The target was an OmpA-like domain-containing protein from an unclassified member of the Spirochaetota, and the sequence used may represent only one domain of it.

Target sequence: MKRTLSLTIASLMMIVFFNSCSDTKQAKTETVKTAATDPMVKSGTGGDSMLIDEINRQVRGFSIDGFPGGSAKLSGSKDLDNMKNIVGLLVPIIDRVPDGYVMRITGHCADYESVLEQKRVSTARALKVYNELKKAGVSSKKISYKGAGINEPLEDYPAKGKEQRSVTFKAVKR

Its site was a largely helical surface, facing a 75-residue minibinder with four helices.

Starting binder sequence: QESPPEFFFRIRIVKDPFDLLELIQAFIRRARKNGNDKKEVYEEIAEVLKDIVEKNPDDKMVKQIYNFFLNKISQ

A model of the two together, with the target as the first chain:
Amino acid sequence: MKRTLSLTIASLMMIVFFNSCSDTKQAKTETVKTAATDPMVKSGTGGDSMLIDEINRQVRGFSIDGFPGGSAKLSGSKDLDNMKNIVGLLVPIIDRVPDGYVMRITGHCADYESVLEQKRVSTARALKVYNELKKAGVSSKKISYKGAGINEPLEDYPAKGKEQRSVTFKAVKR
Amino acid sequence: QESPPEFFFRIRIVKDPFDLLELIQAFIRRARKNGNDKKEVYEEIAEVLKDIVEKNPDDKMVKQIYNFFLNKISQ
């Protein structure tokens, strides 16, 4: 056995295999079949929905974190580099967002302080990243921001965990 | 004598960085459903991405994907 085997490797092979060979016996009409699965493509509405789902699968694992408690200010070089890296990665992704949609930048906070302070700090974090995207050349027409306070927590982390001090991304209808 | 994992061979032939990113995110989601350790999964992804970056040094988007996972591993 000359390769590393794991359950995660085997699982992904299955996913890729299904994506690549979902019906190879009809492969000769593959392009036509793809176009036929969305009869509303003529108006662009159906195609946009599939594109939005694709974009959201690509961005849902990203977060900009490292914010101190009560603050939207990133000051450590590692945290700033991470923010700039994710901002740079998002530019070509956001460019693909169709008319009528925006990439929503959502700020979060850990479950401390009042509801008012939670809203203030989460909004400030979202605005920080929004401004960095504009500096990177993203049109303000393609992005929006909001502070979610503690109302949209990152599910894999405790409500009071430092990981909640973050910014996340989702393409949504305007 | 080495032979690459069949999975990582297929990932290496994906040319579109958007498709690469989607495959990686699907891999992570599946691994989490199977109960695999998140950091170990990120380390495996980073090993493959390192090879892809070395073979495609001019692809900025692939490098940025790699840097994201390096950051996650270091946390």

On the target, nonpolar Phe62, Ile86, Leu89, Pro92 and Ile93 lay among polar and charged residues, including Glu54, Arg57, Gln58, Lys78, Asp81, Asn85 and Arg96. All structures and binding effects described here were computed rather than measured, and may be mistaken. Each variant was made from, and compared with, the best design so far, called the template. Changes always refer to binder residues.

## Variant 1

Leu21Ile/Phe68Asn was predicted to be strongly deleterious. In the template, Leu21 of helix 2 lay against target Gln58 and Phe62, and Phe68 of helix 4 against target Phe62 and Ile86. The variant could not be placed reliably on the target. Reshaping one side chain and making the other small and polar probably uncovered Phe62, though either change could have been responsible.

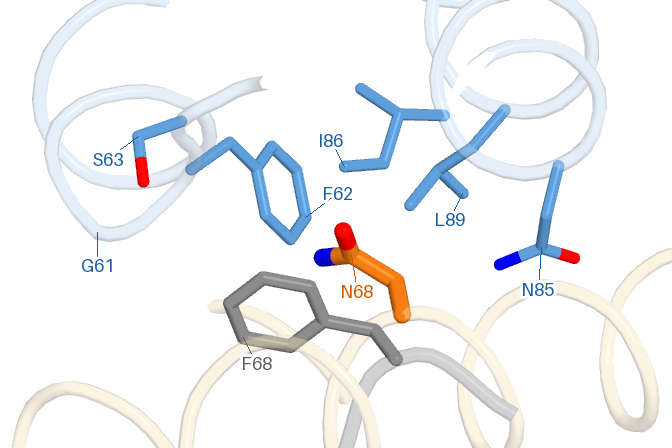
Phe68Asn laid onto the earlier pose near target Phe62 and Ile86, with the old side chain gray, the new one orange and target residues blue. Here and below, any dashes link polar atoms that lie close in one sampled model; some don't hold up in repeat predictions, and the text doesn't count them.

## Variant 2

Asp58Lys was predicted to strengthen binding, and it entered the template. Neither side chain at this loop position contacted the target consistently. The binder shifted, and its Arg29 stopped packing against target Arg60. Separating two positive groups might have helped, but no direct contact explained the gain.

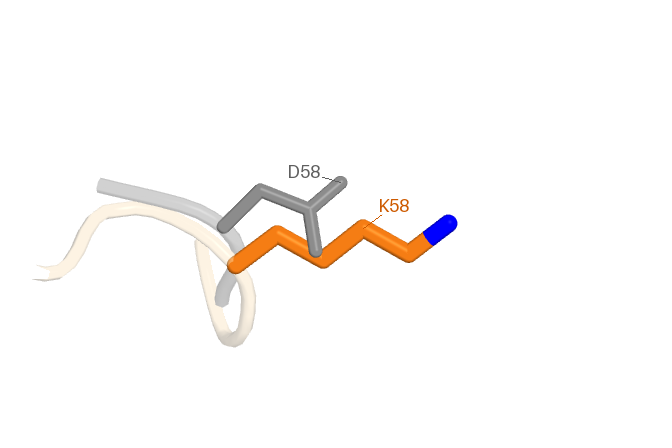
Asp58Lys, with the old binder laid onto the new pose and no target residue close enough to draw.

## Variant 3

The prediction for Ile11Val/Phe18Leu was weaker binding. Position 11, in helix 1, had no lasting contact in either form. Phe18, in helix 2, had covered target Gln58, Pro92, Ile93 and Arg96. Leucine kept the backbone hydrogen bond to Gln58 but packed against only Ile93 and Arg96, suggesting that it was too small to replace the ring.

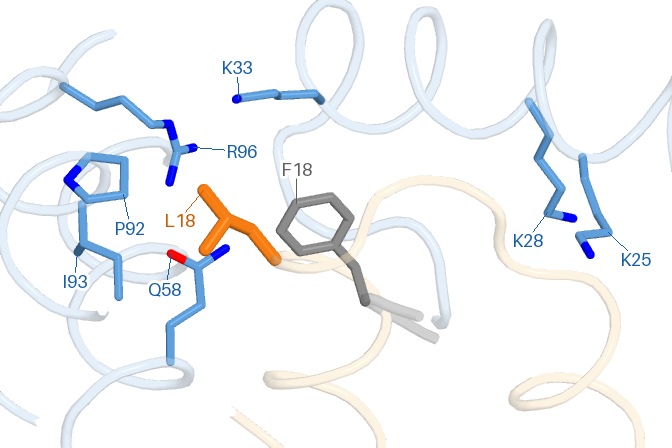
Phe18Leu with target Gln58, Pro92, Ile93 and Arg96.

## Variant 4

Asp19Lys/Asn67Lys was predicted to be beneficial, and both lysines were carried forward. Asp19, in helix 2, had sat near the like charge of target Glu54, whereas Lys19 made no persistent contact. In helix 4, Asn67 had only grazed target Asn85; the longer Lys67 packed against it and formed a salt bridge with target Asp81. Removing a repulsion and adding an attraction could both have contributed, although the binder also adopted a different pose.

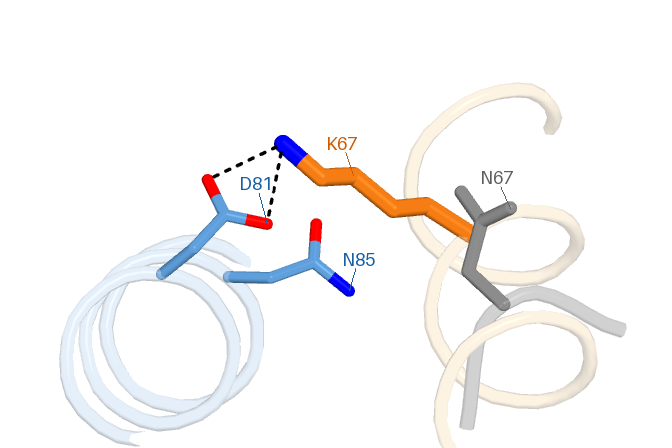
Asn67Lys with target Asp81 and Asn85.

## Variant 5

Met61Phe was predicted to be neutral, so the template kept methionine. This helix 4 residue rested on target Leu89 and Ile93, and phenylalanine reached Pro92 as well. The nonpolar patch apparently accepted either side chain, and the extra contact brought no clear advantage.

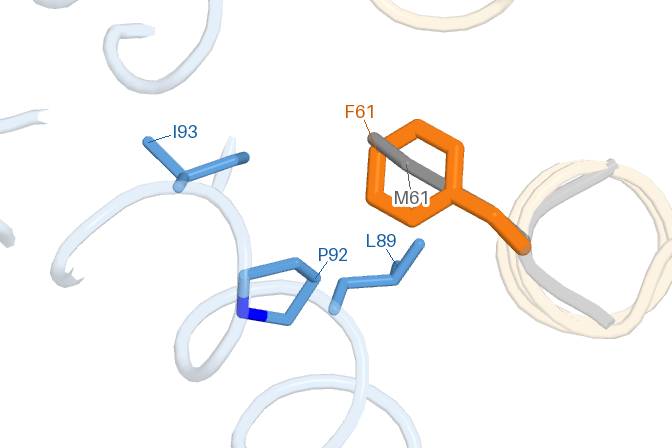
Met61Phe near target Leu89, Pro92 and Ile93, with the old binder laid onto the new pose.

## Variant 6

Phe8Met/Glu47Leu/Gln64Asn was predicted to weaken binding greatly. Phe8, in helix 1, lost a marginal contact with target Ile9, while position 47, in helix 3, had no stable contact before or after. In helix 4, Asn64 still touched target Leu89 but lacked the backbone hydrogen bond that Gln64 had made to target Asn85. The binder moved, also breaking the Lys67 salt bridge and the hydrogen bonds from its Asn71 and Gln75 to target Asn82 and Asp65. Shortening residue 64 may have unsettled this helix, but that change was not tested alone.

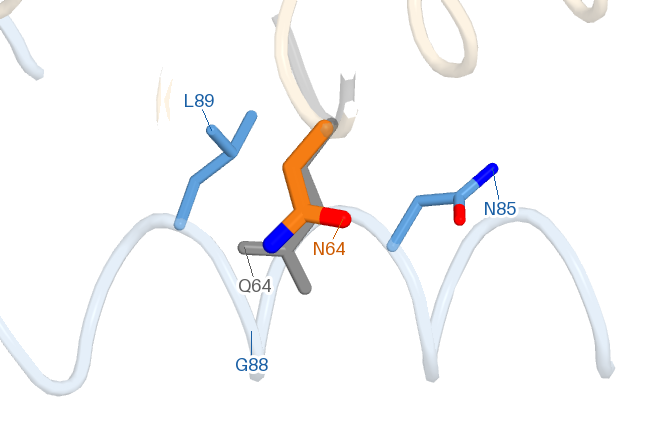
Gln64Asn with target Asn85, Gly88 and Leu89.

## Variant 7

Arg12Tyr/Glu40Asp/Glu43Arg was predicted to be harmful. None of the original residues, in helices 1 and 3, engaged the target consistently, and of the replacements only Tyr12 brushed it, at Phe17. Binder Phe9 gained a contact with target Met13 as the pose shifted. These contacts did not account for the decline.

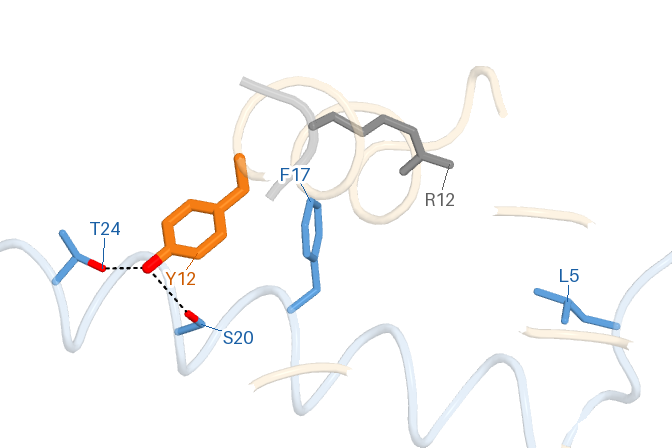
Arg12Tyr with target Leu5, Phe17, Ser20 and Thr24.

## Variant 8

For Phe18Gln/Glu22Gly/Asn71Val, the predicted effect was severely deleterious. Gln18 retained only target Pro92 among the ring's partners. Nearby in helix 2, Gly22 gave up the packing and salt bridge that glutamate had made with target Arg57. In helix 4, Val71 could not reproduce asparagine's hydrogen bond to target Asn82. Any of these losses may have mattered, as may glycine's tendency to destabilize helices.

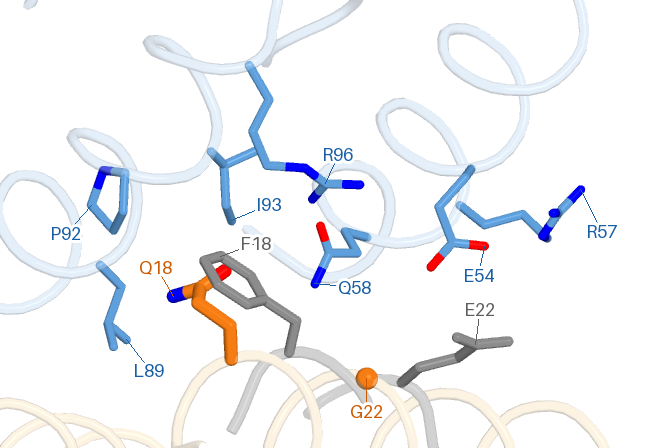
Phe18Gln and Glu22Gly with target Arg57, Gln58, Pro92, Ile93 and Arg96.

## Variant 9

Pro5Leu/Met61Arg/Gln64Asn was predicted to be very harmful. Pro5, in helix 1, had made no sustained contact, but Met61 and Gln64 had both rested on target Leu89. No dependable pose emerged for the variant. Arginine would have brought a charge to the nonpolar Leu89 and Ile93 patch, a plausible penalty. However, Asn64 had also appeared in variant 6 and could have shared the blame.

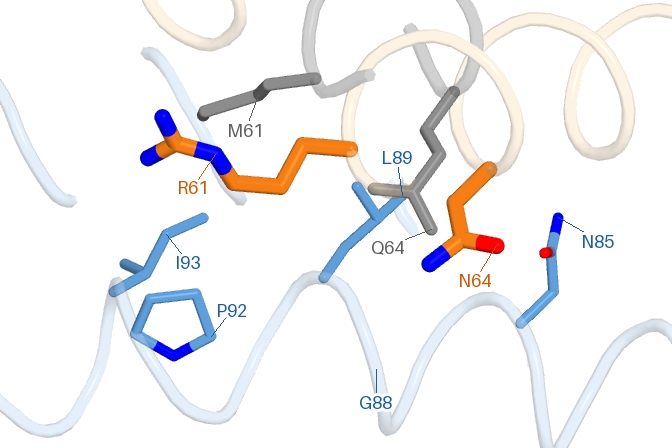
Gln64Asn and Met61Arg with target Asn85, Gly88, Leu89, Pro92 and Ile93.

## Variant 10

Gln1Arg/Lys67Ser was predicted to weaken binding. At the binder's N-terminus, only a glancing contact with target Ser22 disappeared. Ser67, short and uncharged, lost the salt bridge to target Asp81 and scarcely reached Asn85, and several other helix 4 hydrogen bonds broke. The result was consistent with a useful role for Lys67, without isolating it.

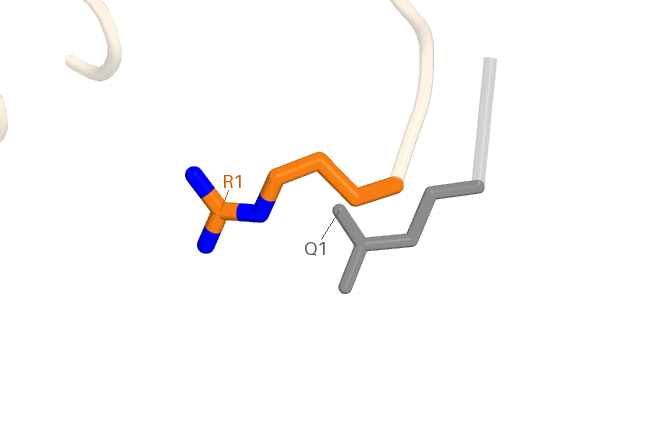
Gln1Arg, with the old binder laid onto the new pose and no target residue near enough to show.

## Variant 11

Met61Phe/Gln64Leu was predicted to be helpful and became the template. Phe61 again spanned target Leu89, Pro92 and Ile93. Leu64 preserved the backbone hydrogen bond to target Asn85 and packed against Gly88 as well as Leu89, while binder Asn71 and Gln75 lost their hydrogen bonds.

Because Met61Phe alone had been neutral on the same template, the gain pointed to Leu64, by itself or in cooperation with Phe61. Glycine has no side chain, so target Gly88 probably left room for leucine to settle against the helix. Similarly sized but polar, asparagine would have suited that surface less well.

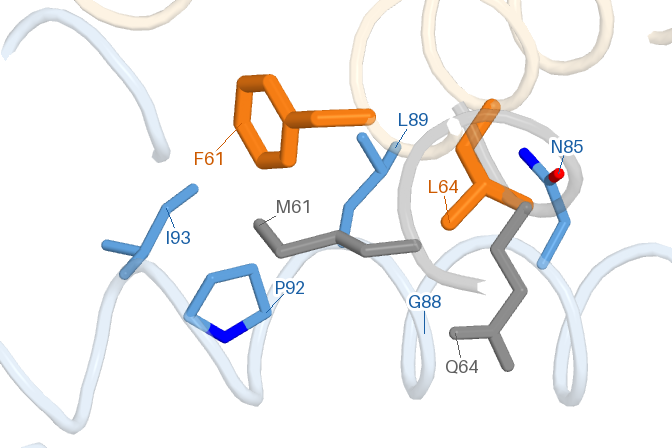
Gln64Leu and Met61Phe with target Asn85, Gly88, Leu89, Pro92 and Ile93.

## Variant 12

The predicted effect of Ser3Thr/Phe27Leu/Ala46Val was deleterious. These positions, in the N-terminal loop, helix 2 and helix 3, had no regular target partner before or after. As the binder shifted, however, Leu64 lost its hydrogen bond to target Asn85 and its contact with Gly88, although other contacts formed. The harm may therefore have been indirect.

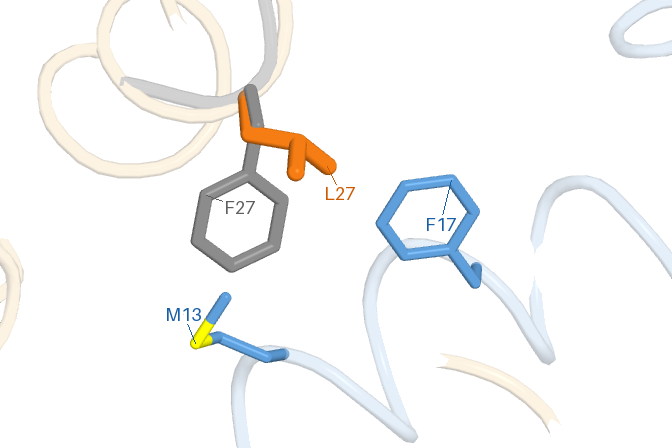
Phe27Leu near target Met13 and Phe17, with the old binder laid onto the new pose.

## Variant 13

Gln1Ser/Glu40Ala was predicted to be harmless but offered no gain, and the template stood. Neither position held a target contact in either form, which probably explained why smaller side chains were tolerated.

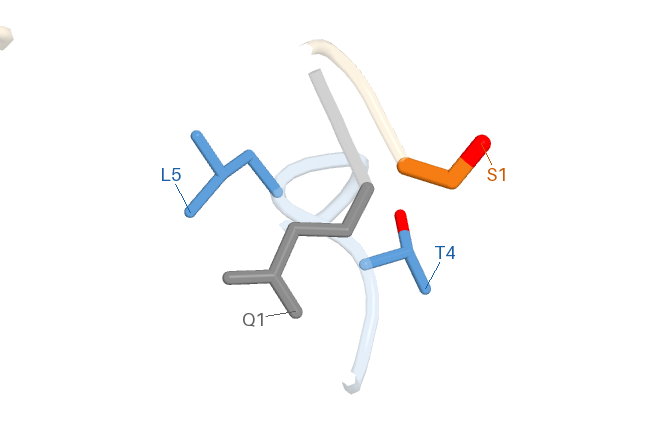
Gln1Ser near target Thr4 and Leu5, with the old binder laid onto the new pose.

## Variant 14

Ile28Val/Ala46Val/Ile65Thr was predicted to strengthen binding, and all three changes were kept. Positions 28 and 46, in helices 2 and 3, remained without consistent target contacts. In helix 4, Thr65 merely skimmed target Leu89, as isoleucine had. The contacts left the gain unexplained, though an adjustment of the binder's own packing was possible. Ala46Val had also been part of variant 12, showing how little a combined result revealed about one change.

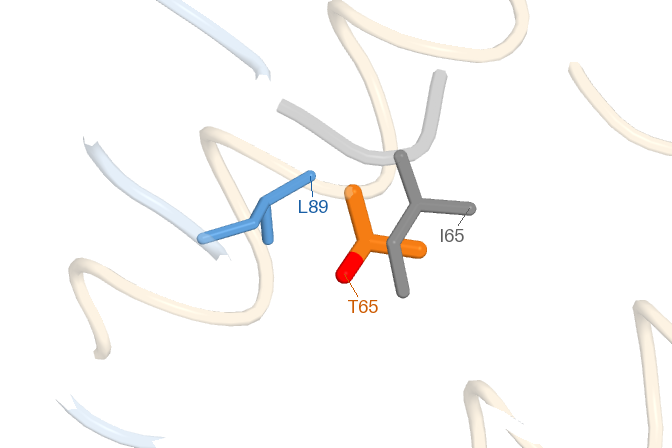
Ile65Thr with target Leu89.

## Variant 15

Gln1Ser/Glu54Ala/Ser74Thr was predicted to be neutral and was not adopted. Binder positions 1 and 54, the latter in helix 3, made no lasting contacts. Near the end of helix 4, Thr74 kept the backbone hydrogen bond to target Lys78 but lost the one made by serine's side chain, which therefore seemed dispensable.

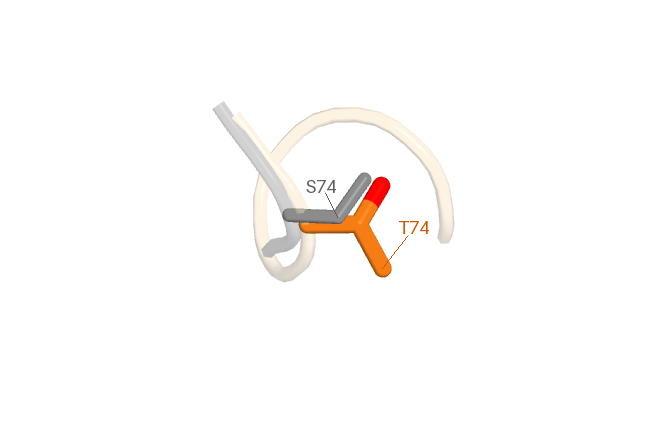
Ser74Thr, with the old binder laid onto the new pose and no target residue within drawing range.

## Variant 16

Pro5Trp/Phe18Gly was predicted to weaken binding sharply. Trp5, like proline, found no stable partner. Gly18 retained the backbone hydrogen bond to target Gln58 but lost all packing against Pro92, Ile93 and Arg96, and binder Asp16 moved near the like charge of target Glu54. Phe18 was never changed alone, yet every variant lacking it fared worse, suggesting that the ring mattered and the hydrogen bond could not compensate.

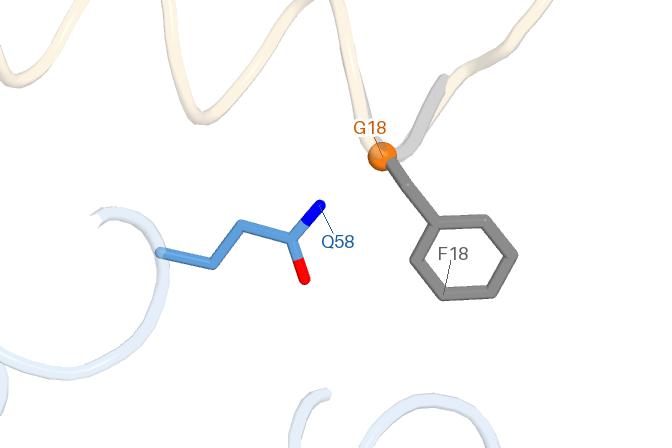
Phe18Gly with target Gln58.

## Variant 17

Ala26Thr was predicted to leave binding essentially unchanged and was not retained. Alanine, in helix 2, had no regular contact, and threonine only brushed target Arg57 and Arg60. Binder Ser74 lost its side-chain hydrogen bond to target Lys78, again with little apparent cost.

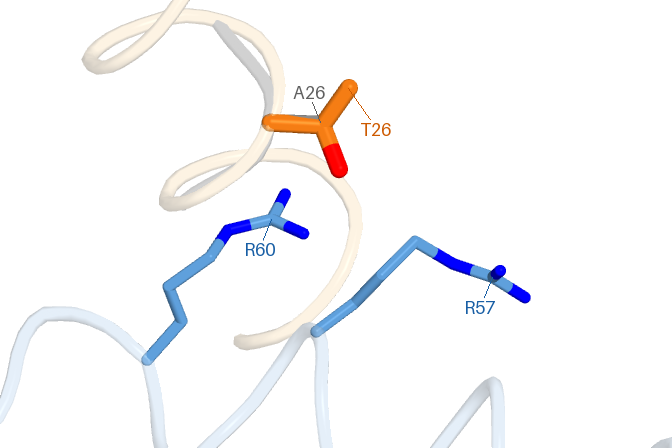
Ala26Thr with target Arg57 and Arg60.

## The final design and the target's preferences

The best design was variant 14, which carried Asp19Lys/Ile28Val/Ala46Val/Asp58Lys/Met61Phe/Gln64Leu/Ile65Thr/Asn67Lys. It was predicted to bind far better than the starting design, and its interface was modelled with confidence.

Final binder sequence: QESPPEFFFRIRIVKDPFKLLELIQAFVRRARKNGNDKKEVYEEIVEVLKDIVEKNPKDKFVKLTYKFFLNKISQ

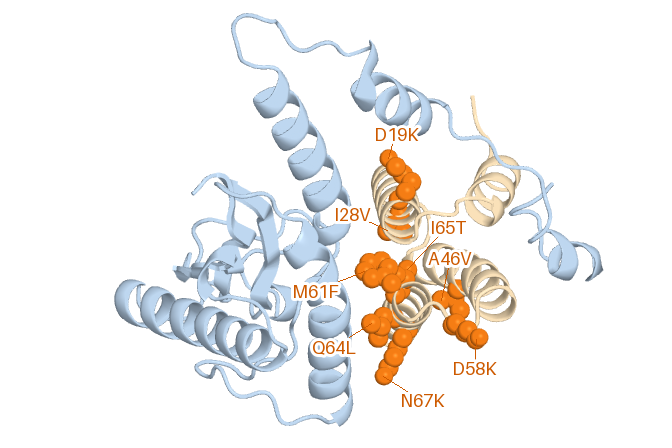
The whole final complex, with the target pale blue, the binder pale orange and side chains that differ from the start shown as orange spheres.

The predictions favored a nonpolar core presented by binder helices 2 and 4. Phe18 supplied a large ring against target Pro92, Ile93 and Arg96, while Leu21 and Phe68 covered target Phe62, with Phe68 also reaching Ile86 and Leu89. Position 61 accepted methionine or phenylalanine over target Leu89 and Ile93, and leucine at 64, alongside Phe61, suited target Gly88 and Leu89.

Around this core, the predictions favored complementary polar groups: Lys67 opposite target Asp81, Glu22 opposite target Arg57, and lysine rather than aspartate at 19, near target Glu54. Binder Gln25 also hydrogen-bonded to the backbone of target Gln58, though it was never varied.

Most of this evidence came from combined changes. With that caution, the predictions argued against smaller or polar side chains at binder positions 18 and 68, a charge at 61, asparagine at 64, glycine at 22 and a short, uncharged residue at 67.